# Mutating a nanobody against an ANTAR domain-containing protein

The target, an ANTAR domain-containing protein: MLSSKELEDMGKAIEEIGAAKSCITGDVLKEAKRVVLEKSLDAAEIYAAQLTGTDQNTELMRVLKISRKNNLSPEAVAQLLDKLNVIETGRW

The starting nanobody, numbered sequentially along its chain: QLQLVESGGGLVQAGGSMRLSCAASGSIRGWIMGWHRQAPGKQRELVAAIFIGNTNYDDSVKGRFTISRDNTKNTVYLQMNSLKVEDTAVYYCARKHPVYPDYEYWGQGTQVTVSS

Predicted starting complex, target first:
């Protein structure tokens, strides 16, 4: 369970990411989550940069950069990626 | 500890309008903010929720109620128009993190009474 500080930082990151429509597929989000947890946020950025389809790599990179800017732990980033399409679709 | 304080409730005639406010003691940025209500003898129900620029409404209030927020004041509003006697309830402001399923922070409530 994330700490109060981690939840606040994640809230700031989510607000900065915004309600913009996401073009990132579920398979890409699942792989990015795996890379963050098993390797690092840096490794996930490399993964994002190698994606085909310019919209996916740009948007995933943006989410990861915002996560780093807000000092999110790997676990917090993984939870964010896991919920990203739920957050974007308004089913809350 | 975060506090949510509702205000703006009172007595109003059916067909009238009322605006509720919910002042938060901390940031509401990036959180889901919701208005719930509980009528006598009934379970608390979600009325409206706002997240960033997106809103969600219970079917019973669509077209009549509008939720909004002002991040600079850490305040959420519920504009209630075309009020019905059935809207009589205690209205609660609540906050939920988008990665969790349940609202965890609740205000004390403000009474709204709609008379015919």
């Amino acid at each position: 369970m994330l700490s109060s500080k981690e939840l606040e930082d994640m809230g700031k990151a989510i607000e900065e990411i915004g309600a913009a429509k996401s073009c990132i597929t579920g398979d890409v989000l699942k792989e990015a989550k795996r890379v963050v947890l098993e390797k690092s946020l840096d490794a996930a950025e490399i993964y994002a940069a190698q994606l085909t389809g310019t919209d996916q790599n740009t948007e995933l990179m943006r989410v990861l950069k915002i996560s780093r800017k807000n000092n999110l732990s790997p676990e917090a980033v993984a939870q964010l990626l896991d919920k990203l399409n739920v957050i974007e679709t308004g089913r809350w | 500890q975060l506090q949510l304080v509702e205000s703006g409730g009172g007595l109003v005639q059916a067909g009238g309008s009322m605006r509720l406010s919910c002042a938060a003691s901390g940031s509401i940025r990036g959180w889901i903010m919701g208005w719930h209500r509980q009528a006598p003898g009934k379970q608390r129900e979600l009325v409206a929720a706002i997240f960033i620029g997106n809103t969600n409404y219970d079917d019973s209030v669509k077209g009549r109620f509008t939720i909004s927020r002002d991040n600079t004041k850490n305040t959420v509003y519920l504009q209630m128009n075309s009020l019905k006697v059935e809207d009589t309830a205690v209205y609660y402001c609540a906050r939920k993190h988008p990665v969790y399923p349940d609202y965890e922070y609740w205000g004390q409530g403000t009474q709204v009474t709609v008379s015919s």

All structures and binding effects described here were computed, and none was measured.

## Step 1: p.His97Lys

This step examined p.His97Lys, and the prediction was reduced binding. In the binder's CDR3 loop, His97 had hydrogen-bonded to the backbone of target Leu7 and rested against Leu7 and Met10. The variant could not be placed reliably on the target. A flexible, charged lysine probably suited this nonpolar patch less than a compact ring did. The starting sequence remained the working design.

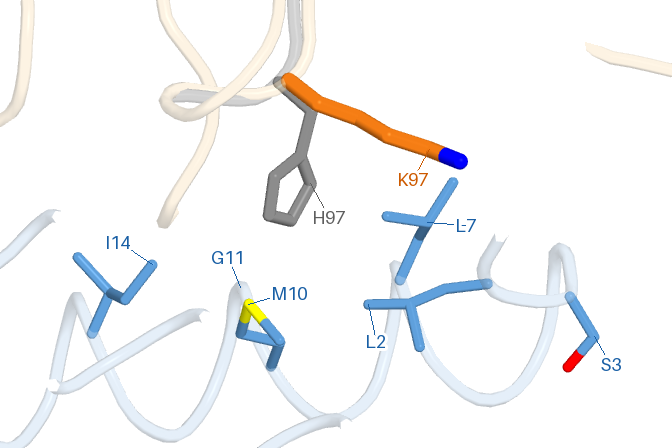
Mutation p.His97Lys overlaid on the earlier pose, with the old side chain gray, the new one orange, and target residues including Leu7 and Met10 blue. These views use one predicted model apiece and draw its polar contacts as dashes; the description keeps to bonds found in a majority of the models.

## Step 2: p.His97Val + p.Tyr100Phe

What p.His97Val + p.Tyr100Phe produced was weaker predicted binding. Binder Tyr100, also in CDR3, had touched target Met1 and Leu7 and hydrogen-bonded to the Leu2 backbone. Both mutations removed hydrogen-bonding groups, a plausible cost, though no dependable structure emerged to show it. Neither was kept.

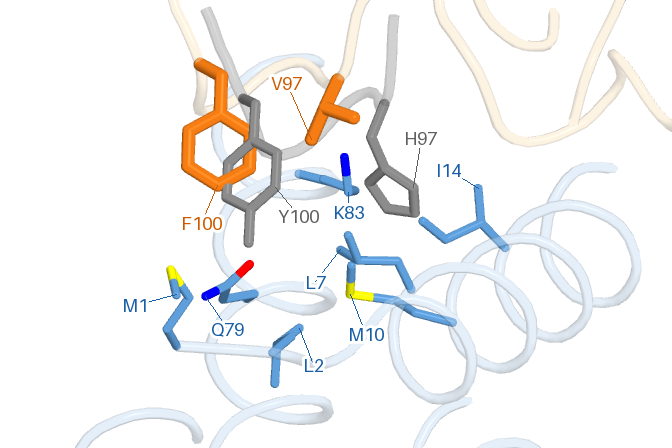
Mutations p.His97Val + p.Tyr100Phe near target Met1, Leu2, Leu7 and Met10.

## Step 3: p.Arg29Tyr + p.Ile52Tyr

Introducing p.Arg29Tyr + p.Ile52Tyr gave a decline in modelled binding. The binder's CDR1 Arg29 had formed a salt bridge with target Glu15, while its CDR2 Ile52 lay against target Gly18 and Ala19. The new arrangement was uncertain, and either ring may have been hard to accommodate. Both were dropped.

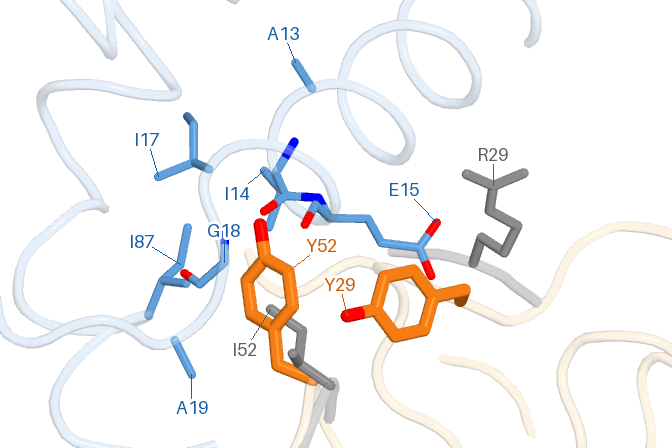
Mutations p.Arg29Tyr + p.Ile52Tyr overlaid on the earlier pose, beside target Glu15, Gly18 and Ala19.

## Step 4: p.Arg29Ser + p.Asn54Arg

When p.Arg29Ser + p.Asn54Arg was applied, computed binding stayed about flat. Binder Ser29 replaced the salt bridge to target Glu15 with a hydrogen bond. In CDR2, Arg54 retained Asn54's contact with target Trp92 and reached Glu88, pairing with its charge and hydrogen-bonding to its backbone. Binder Trp31 lost contact with target Leu7. Gains and losses may have cancelled, and the working design stood.

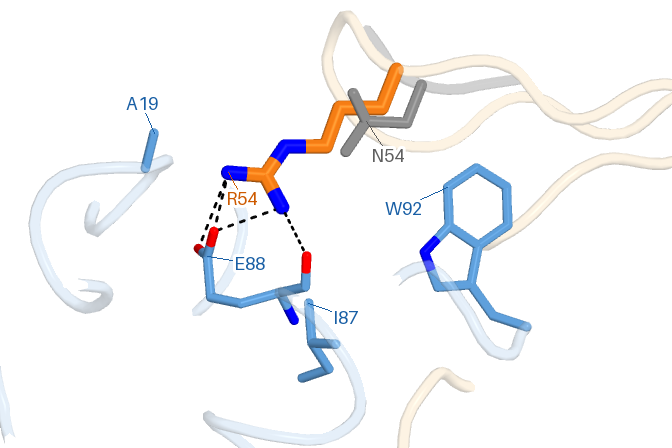
Mutation p.Asn54Arg with target Ile87, Glu88 and Trp92.

## Step 5: p.Ile32Val + p.Phe51Tyr

The p.Ile32Val + p.Phe51Tyr variant was predicted to reduce affinity. Binder Ile32 in CDR1 and Phe51 in CDR2 had both touched target Trp92, with the phenylalanine also meeting target Ile14 and Ile87. No trustworthy complex resulted. Trimming one side chain or adding a hydroxyl to the other may have disturbed this hydrophobic cluster, and the pair was set aside.

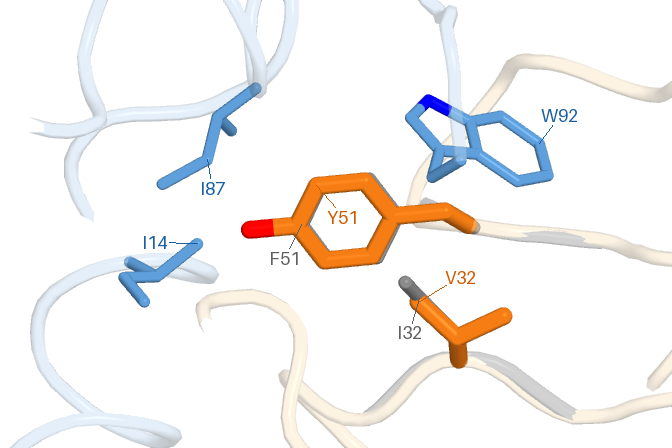
Mutations p.Ile32Val + p.Phe51Tyr overlaid on the earlier pose, with target Ile14, Ile87 and Trp92.

## Step 6: p.Phe51Tyr + p.Val99Trp

Next came p.Phe51Tyr + p.Val99Trp, for which the prediction was reduced binding. The binder's CDR3 Val99 had nestled against Met10 and Lys83, both in target helices. Tryptophan may have been too large there, but the variant's placement was unclear and the hydroxyl at binder position 51 could also have contributed. Neither mutation was retained.

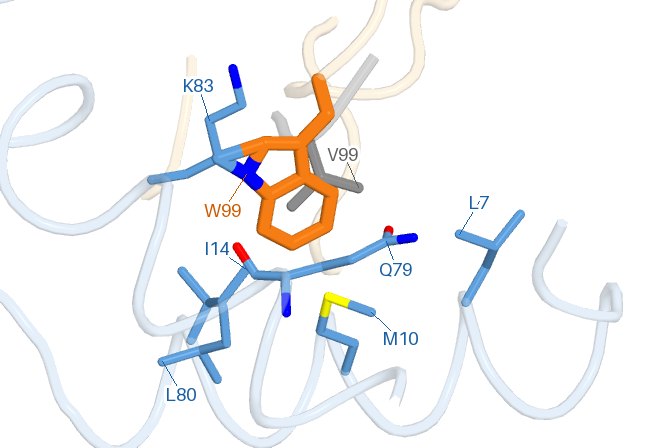
Mutation p.Val99Trp among target Met10, Ile14, Leu80 and Lys83.

## Step 7: p.Phe51Met + p.Tyr100Glu

What p.Phe51Met + p.Tyr100Glu yielded was weaker computed binding. The binder gave up two rings that had covered nonpolar surface, around target Ile87 and Leu7 respectively. With no reliable structure, methionine's flexibility and the cost of burying glutamate were only possible explanations. The working design was unchanged.

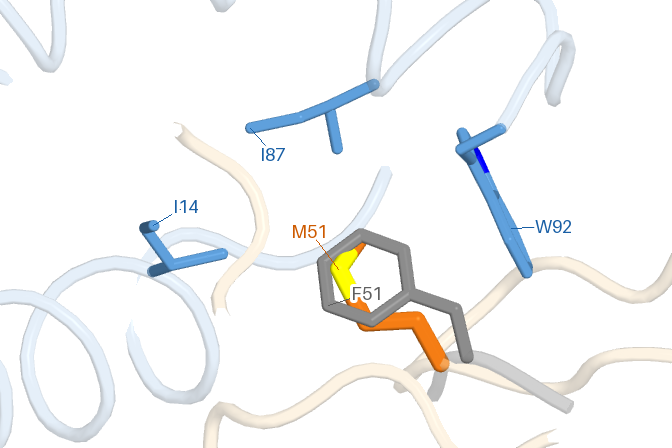
Mutation p.Phe51Met beside target Ile14, Ile87 and Trp92.

## Step 8: p.Ile50Leu + p.His97Trp

Introducing p.Ile50Leu + p.His97Trp brought a decline in predicted binding. The binder's CDR2 Ile50 had only grazed target Trp92, whereas its His97 bonded directly to the target backbone. The variant found no convincing fit and was discarded. Setbacks with lysine, valine and now tryptophan suggested that histidine's shape and hydrogen bonding both mattered, although only lysine was tested alone.

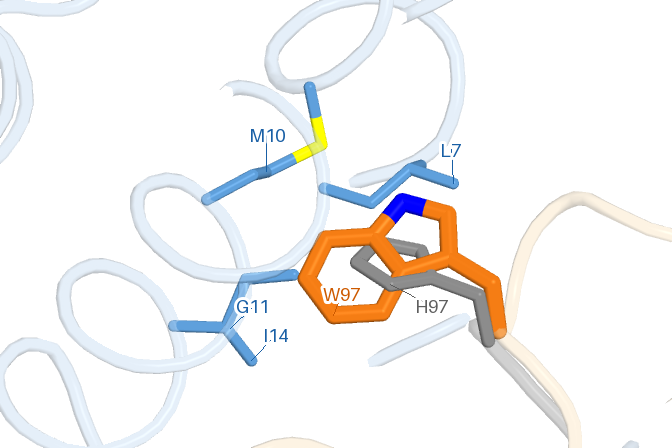
Mutation p.His97Trp overlaid on the earlier pose, near target Leu7, Met10, Gly11 and Ile14.

## Step 9: p.Ser27Lys + p.Ile52Arg

When p.Ser27Lys + p.Ile52Arg was applied, modelled binding went up. The binder's CDR1 Ser27 had lacked a steady partner, but Lys27 formed a salt bridge with target Glu8. Where Ile52 had simply leaned on the target, binder Arg52 hydrogen-bonded to the backbone of target Ile14 and Gly18 and lay along Glu15. Arginine's reach and multiple donors suit exposed backbone carbonyls.

Binder Val99 also gained contact with target Ile14 and Leu80, and binder Tyr100 with target Leu2. Neither mutation could be credited alone, and both entered the working design.

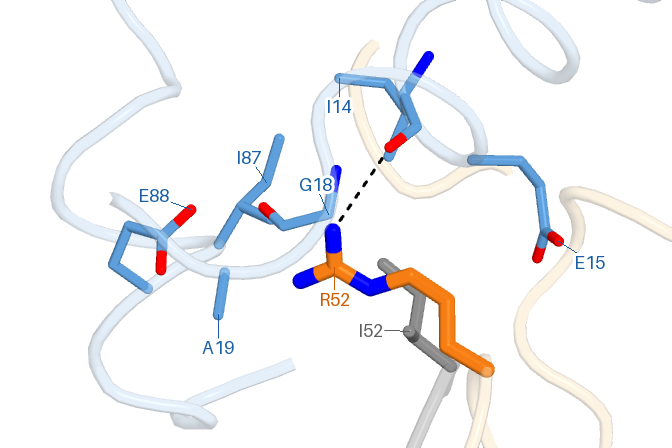
Mutation p.Ile52Arg with target Ile14, Glu15, Gly18 and Glu88.

## Step 10: p.Arg29Leu + p.Arg52Ile

The p.Arg29Leu + p.Arg52Ile variant was predicted to reduce affinity sharply. Both binder arginines had rested against target Glu15. Their nonpolar replacements could neither complement its charge nor supply side-chain hydrogen bonds, which may explain the loss, though the new geometry was unresolved. Both arginines stayed.

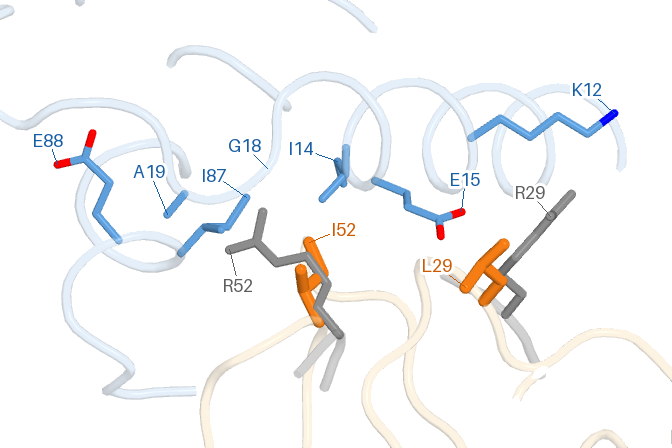
Mutations p.Arg29Leu + p.Arg52Ile near target Lys12, Ile14, Glu15 and Gly18.

## Step 11: p.Gly30Ala + p.Val99Gln

This step examined p.Gly30Ala + p.Val99Gln, and the prediction was greatly reduced binding. The binder's CDR1 Gly30 had brushed target Gly11 and Glu15, while its Val99 sat among target Met10, Ile14, Gln79, Leu80 and Lys83. No clear binding mode emerged. A longer, polar side chain in that largely hydrophobic pocket, or an added methyl beside the helix, could have been responsible. The pair was dropped.

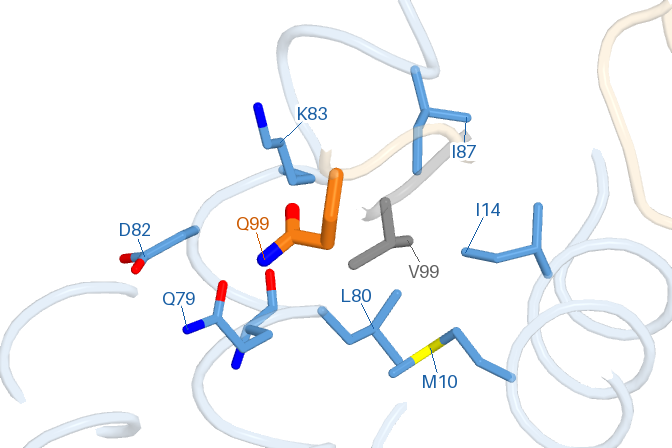
Mutation p.Val99Gln overlaid on the earlier pose, among target Met10, Ile14, Gln79, Leu80 and Lys83.

## Step 12: p.Lys27Arg + p.Tyr103Lys

What p.Lys27Arg + p.Tyr103Lys produced was essentially unaltered predicted binding. Binder Arg27 gave up the bridge to target Glu8 and lay against the like-charged Lys12. In CDR3, Lys103 still touched target Leu2 but lacked the tyrosine's hydrogen bond to that backbone and its contact with Leu7.

Target Trp92 exchanged binder Phe51, Asn54 and Asn56 for framework His36 and Leu46. The contacts did not readily explain the even result, and the variant was not adopted.

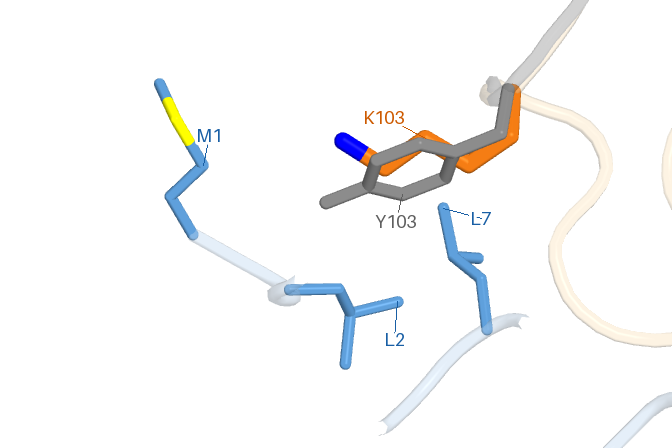
Mutation p.Tyr103Lys beside target Met1, Leu2 and Leu7.

## Step 13: p.Arg29Ser + p.Ile32Tyr

Introducing p.Arg29Ser + p.Ile32Tyr gave an improvement in computed binding. Binder Ser29 hydrogen-bonded to target Glu15, which the arginine had by then merely touched. Binder Ile32 had reached only target Trp92, but the tyrosine spread across Ile87, Gly90, Arg91 and Trp92 and hydrogen-bonded to the Ile87 backbone.

Target Trp92 again met binder His36 and Leu46, leaving Phe51 and Asn54. Broader coverage of the target's C-terminal loop plausibly helped, although neither mutation was tested alone. Both joined the working design.

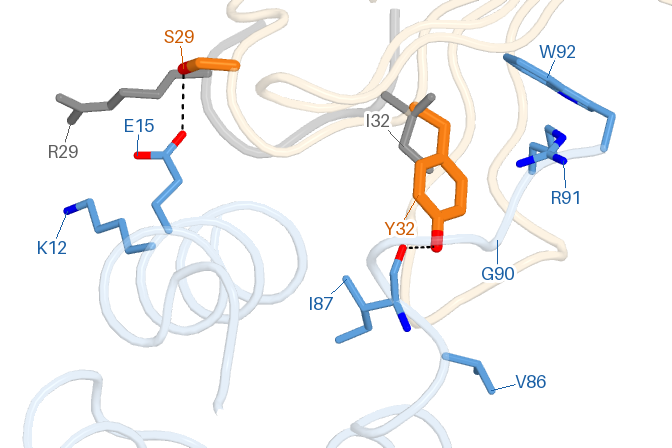
Mutations p.Arg29Ser + p.Ile32Tyr with target Glu15, Ile87, Gly90, Arg91 and Trp92.

## Step 14: p.Asn56Asp + p.Val99Tyr

When p.Asn56Asp + p.Val99Tyr was applied, predicted binding fell steeply. The binder's CDR2 Asn56 had touched target Arg91, where aspartate might seem welcome, whereas tyrosine risked overfilling the pocket around binder Val99. The complex was too uncertain to separate these effects, and neither mutation was kept.

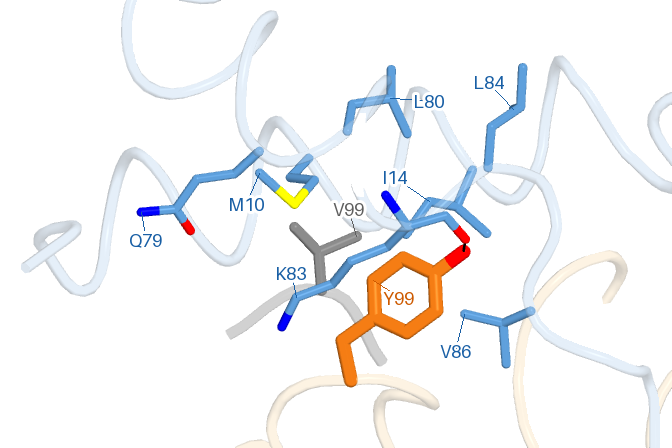
Mutation p.Val99Tyr among target Met10, Ile14, Gln79, Leu80 and Lys83.

## Step 15: p.Val99Phe

The p.Val99Phe variant was predicted to reduce affinity severely. This mutation alone left the binder without a dependable placement, so hydrophobicity was evidently insufficient in the pocket lined by target Met10, Ile14 and Leu80. A size limit would fit all the replacements tried, since tryptophan, glutamine, tyrosine and phenylalanine are each larger than valine. Binder Val99 stayed.

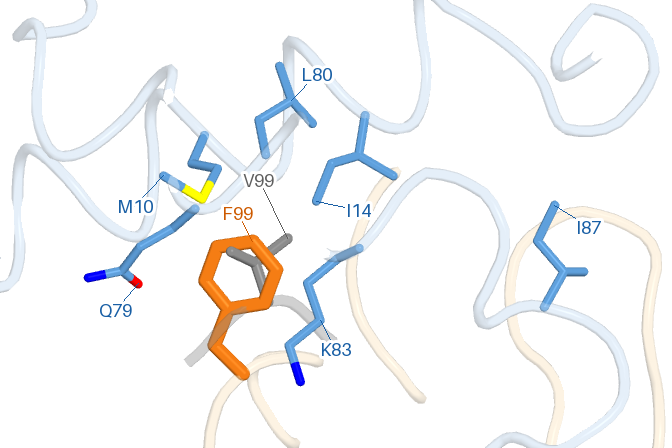
Mutation p.Val99Phe with target Met10, Ile14, Leu80, Lys83 and Ile87.

## Step 16: p.Lys27Ser

This step examined the reversion p.Lys27Ser, and the prediction was greatly enhanced binding. Binder Lys27 had by now switched its salt bridge to target Glu15. Serine instead settled against target Glu8, hydrogen-bonding through its own backbone. Binder Ser29 traded its hydrogen bond for close contact with target Lys12 and Glu15, and binder Phe51 gained contact with target Ile14.

A small residue may have let CDR1 sit closer to the helix. However, binder Asn54 and Glu104 also lost hydrogen bonds, so the contacts only partly explained the gain. Ser27 entered the working design.

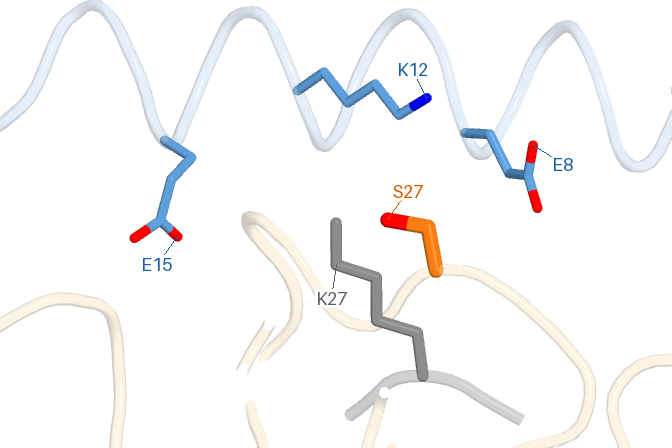
Mutation p.Lys27Ser near target Glu8, Lys12 and Glu15.

## Step 17: p.Arg52Ala + p.Tyr103Leu

What p.Arg52Ala + p.Tyr103Leu produced was far weaker modelled binding. Binder Ala52 touched target Glu15 and Thr89 but lacked arginine's hydrogen bonds to the Ile14 and Gly18 backbone and its salt bridge with Glu88. Binder Leu103 kept target Leu7 but lost Leu2, and binder Ser27 parted from target Glu8. Losing several polar anchors probably outweighed the new contacts, and the variant was discarded.

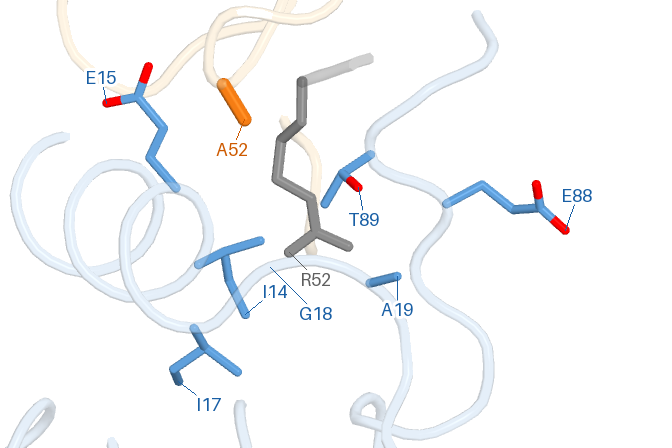
Mutation p.Arg52Ala beside target Ile14, Glu15, Gly18, Glu88 and Thr89.

## What the predictions favored

The best design came from step 16. It carried p.Arg29Ser + p.Ile32Tyr + p.Ile52Arg and was predicted to bind far better than the start, with a confidently modelled interface.

Its sequence: QLQLVESGGGLVQAGGSMRLSCAASGSISGWYMGWHRQAPGKQRELVAAIFRGNTNYDDSVKGRFTISRDNTKNTVYLQMNSLKVEDTAVYYCARKHPVYPDYEYWGQGTQVTVSS

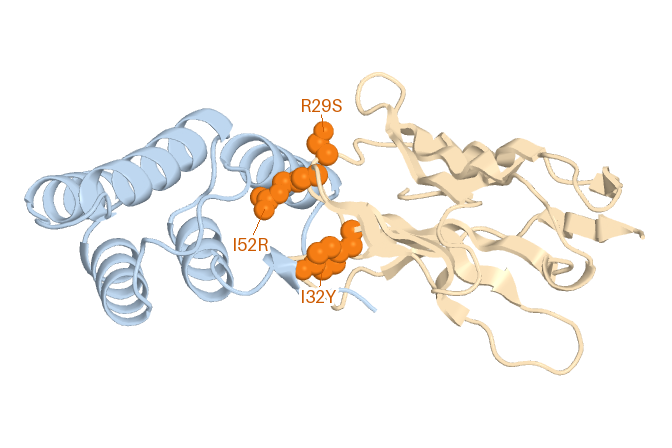
The final complex, with the target pale blue, the binder pale orange and the side chains that differ from the start as orange spheres.

In the binder's CDR3, the predictions favored a small, nonpolar Val99 between the target's helices, a compact, hydrogen-bonding His97 at target Leu7, and tyrosines at 100 and 103 over target Leu2 and Leu7. In CDR2, they favored a hydrophobic Phe51 against target Ile14 and Ile87, and a long, positive Arg52 reaching the target's backbone and Glu88. In CDR1, they favored small residues at 27, 29 and 30 along the target's charged helix face, and a broad Tyr32 against its C-terminal loop. The binder's framework contributed too, with Arg69 and Asn71 holding target Glu15, and His36 and Leu46 meeting target Trp92.

The clearest things to avoid, each shown by a single mutation, were a bulky ring at binder position 99, lysine at 97 and, once Ser29 and Tyr32 were present, lysine at 27. Paired mutations gave more tentative predictions against replacing binder Phe51, Arg52 or Tyr100.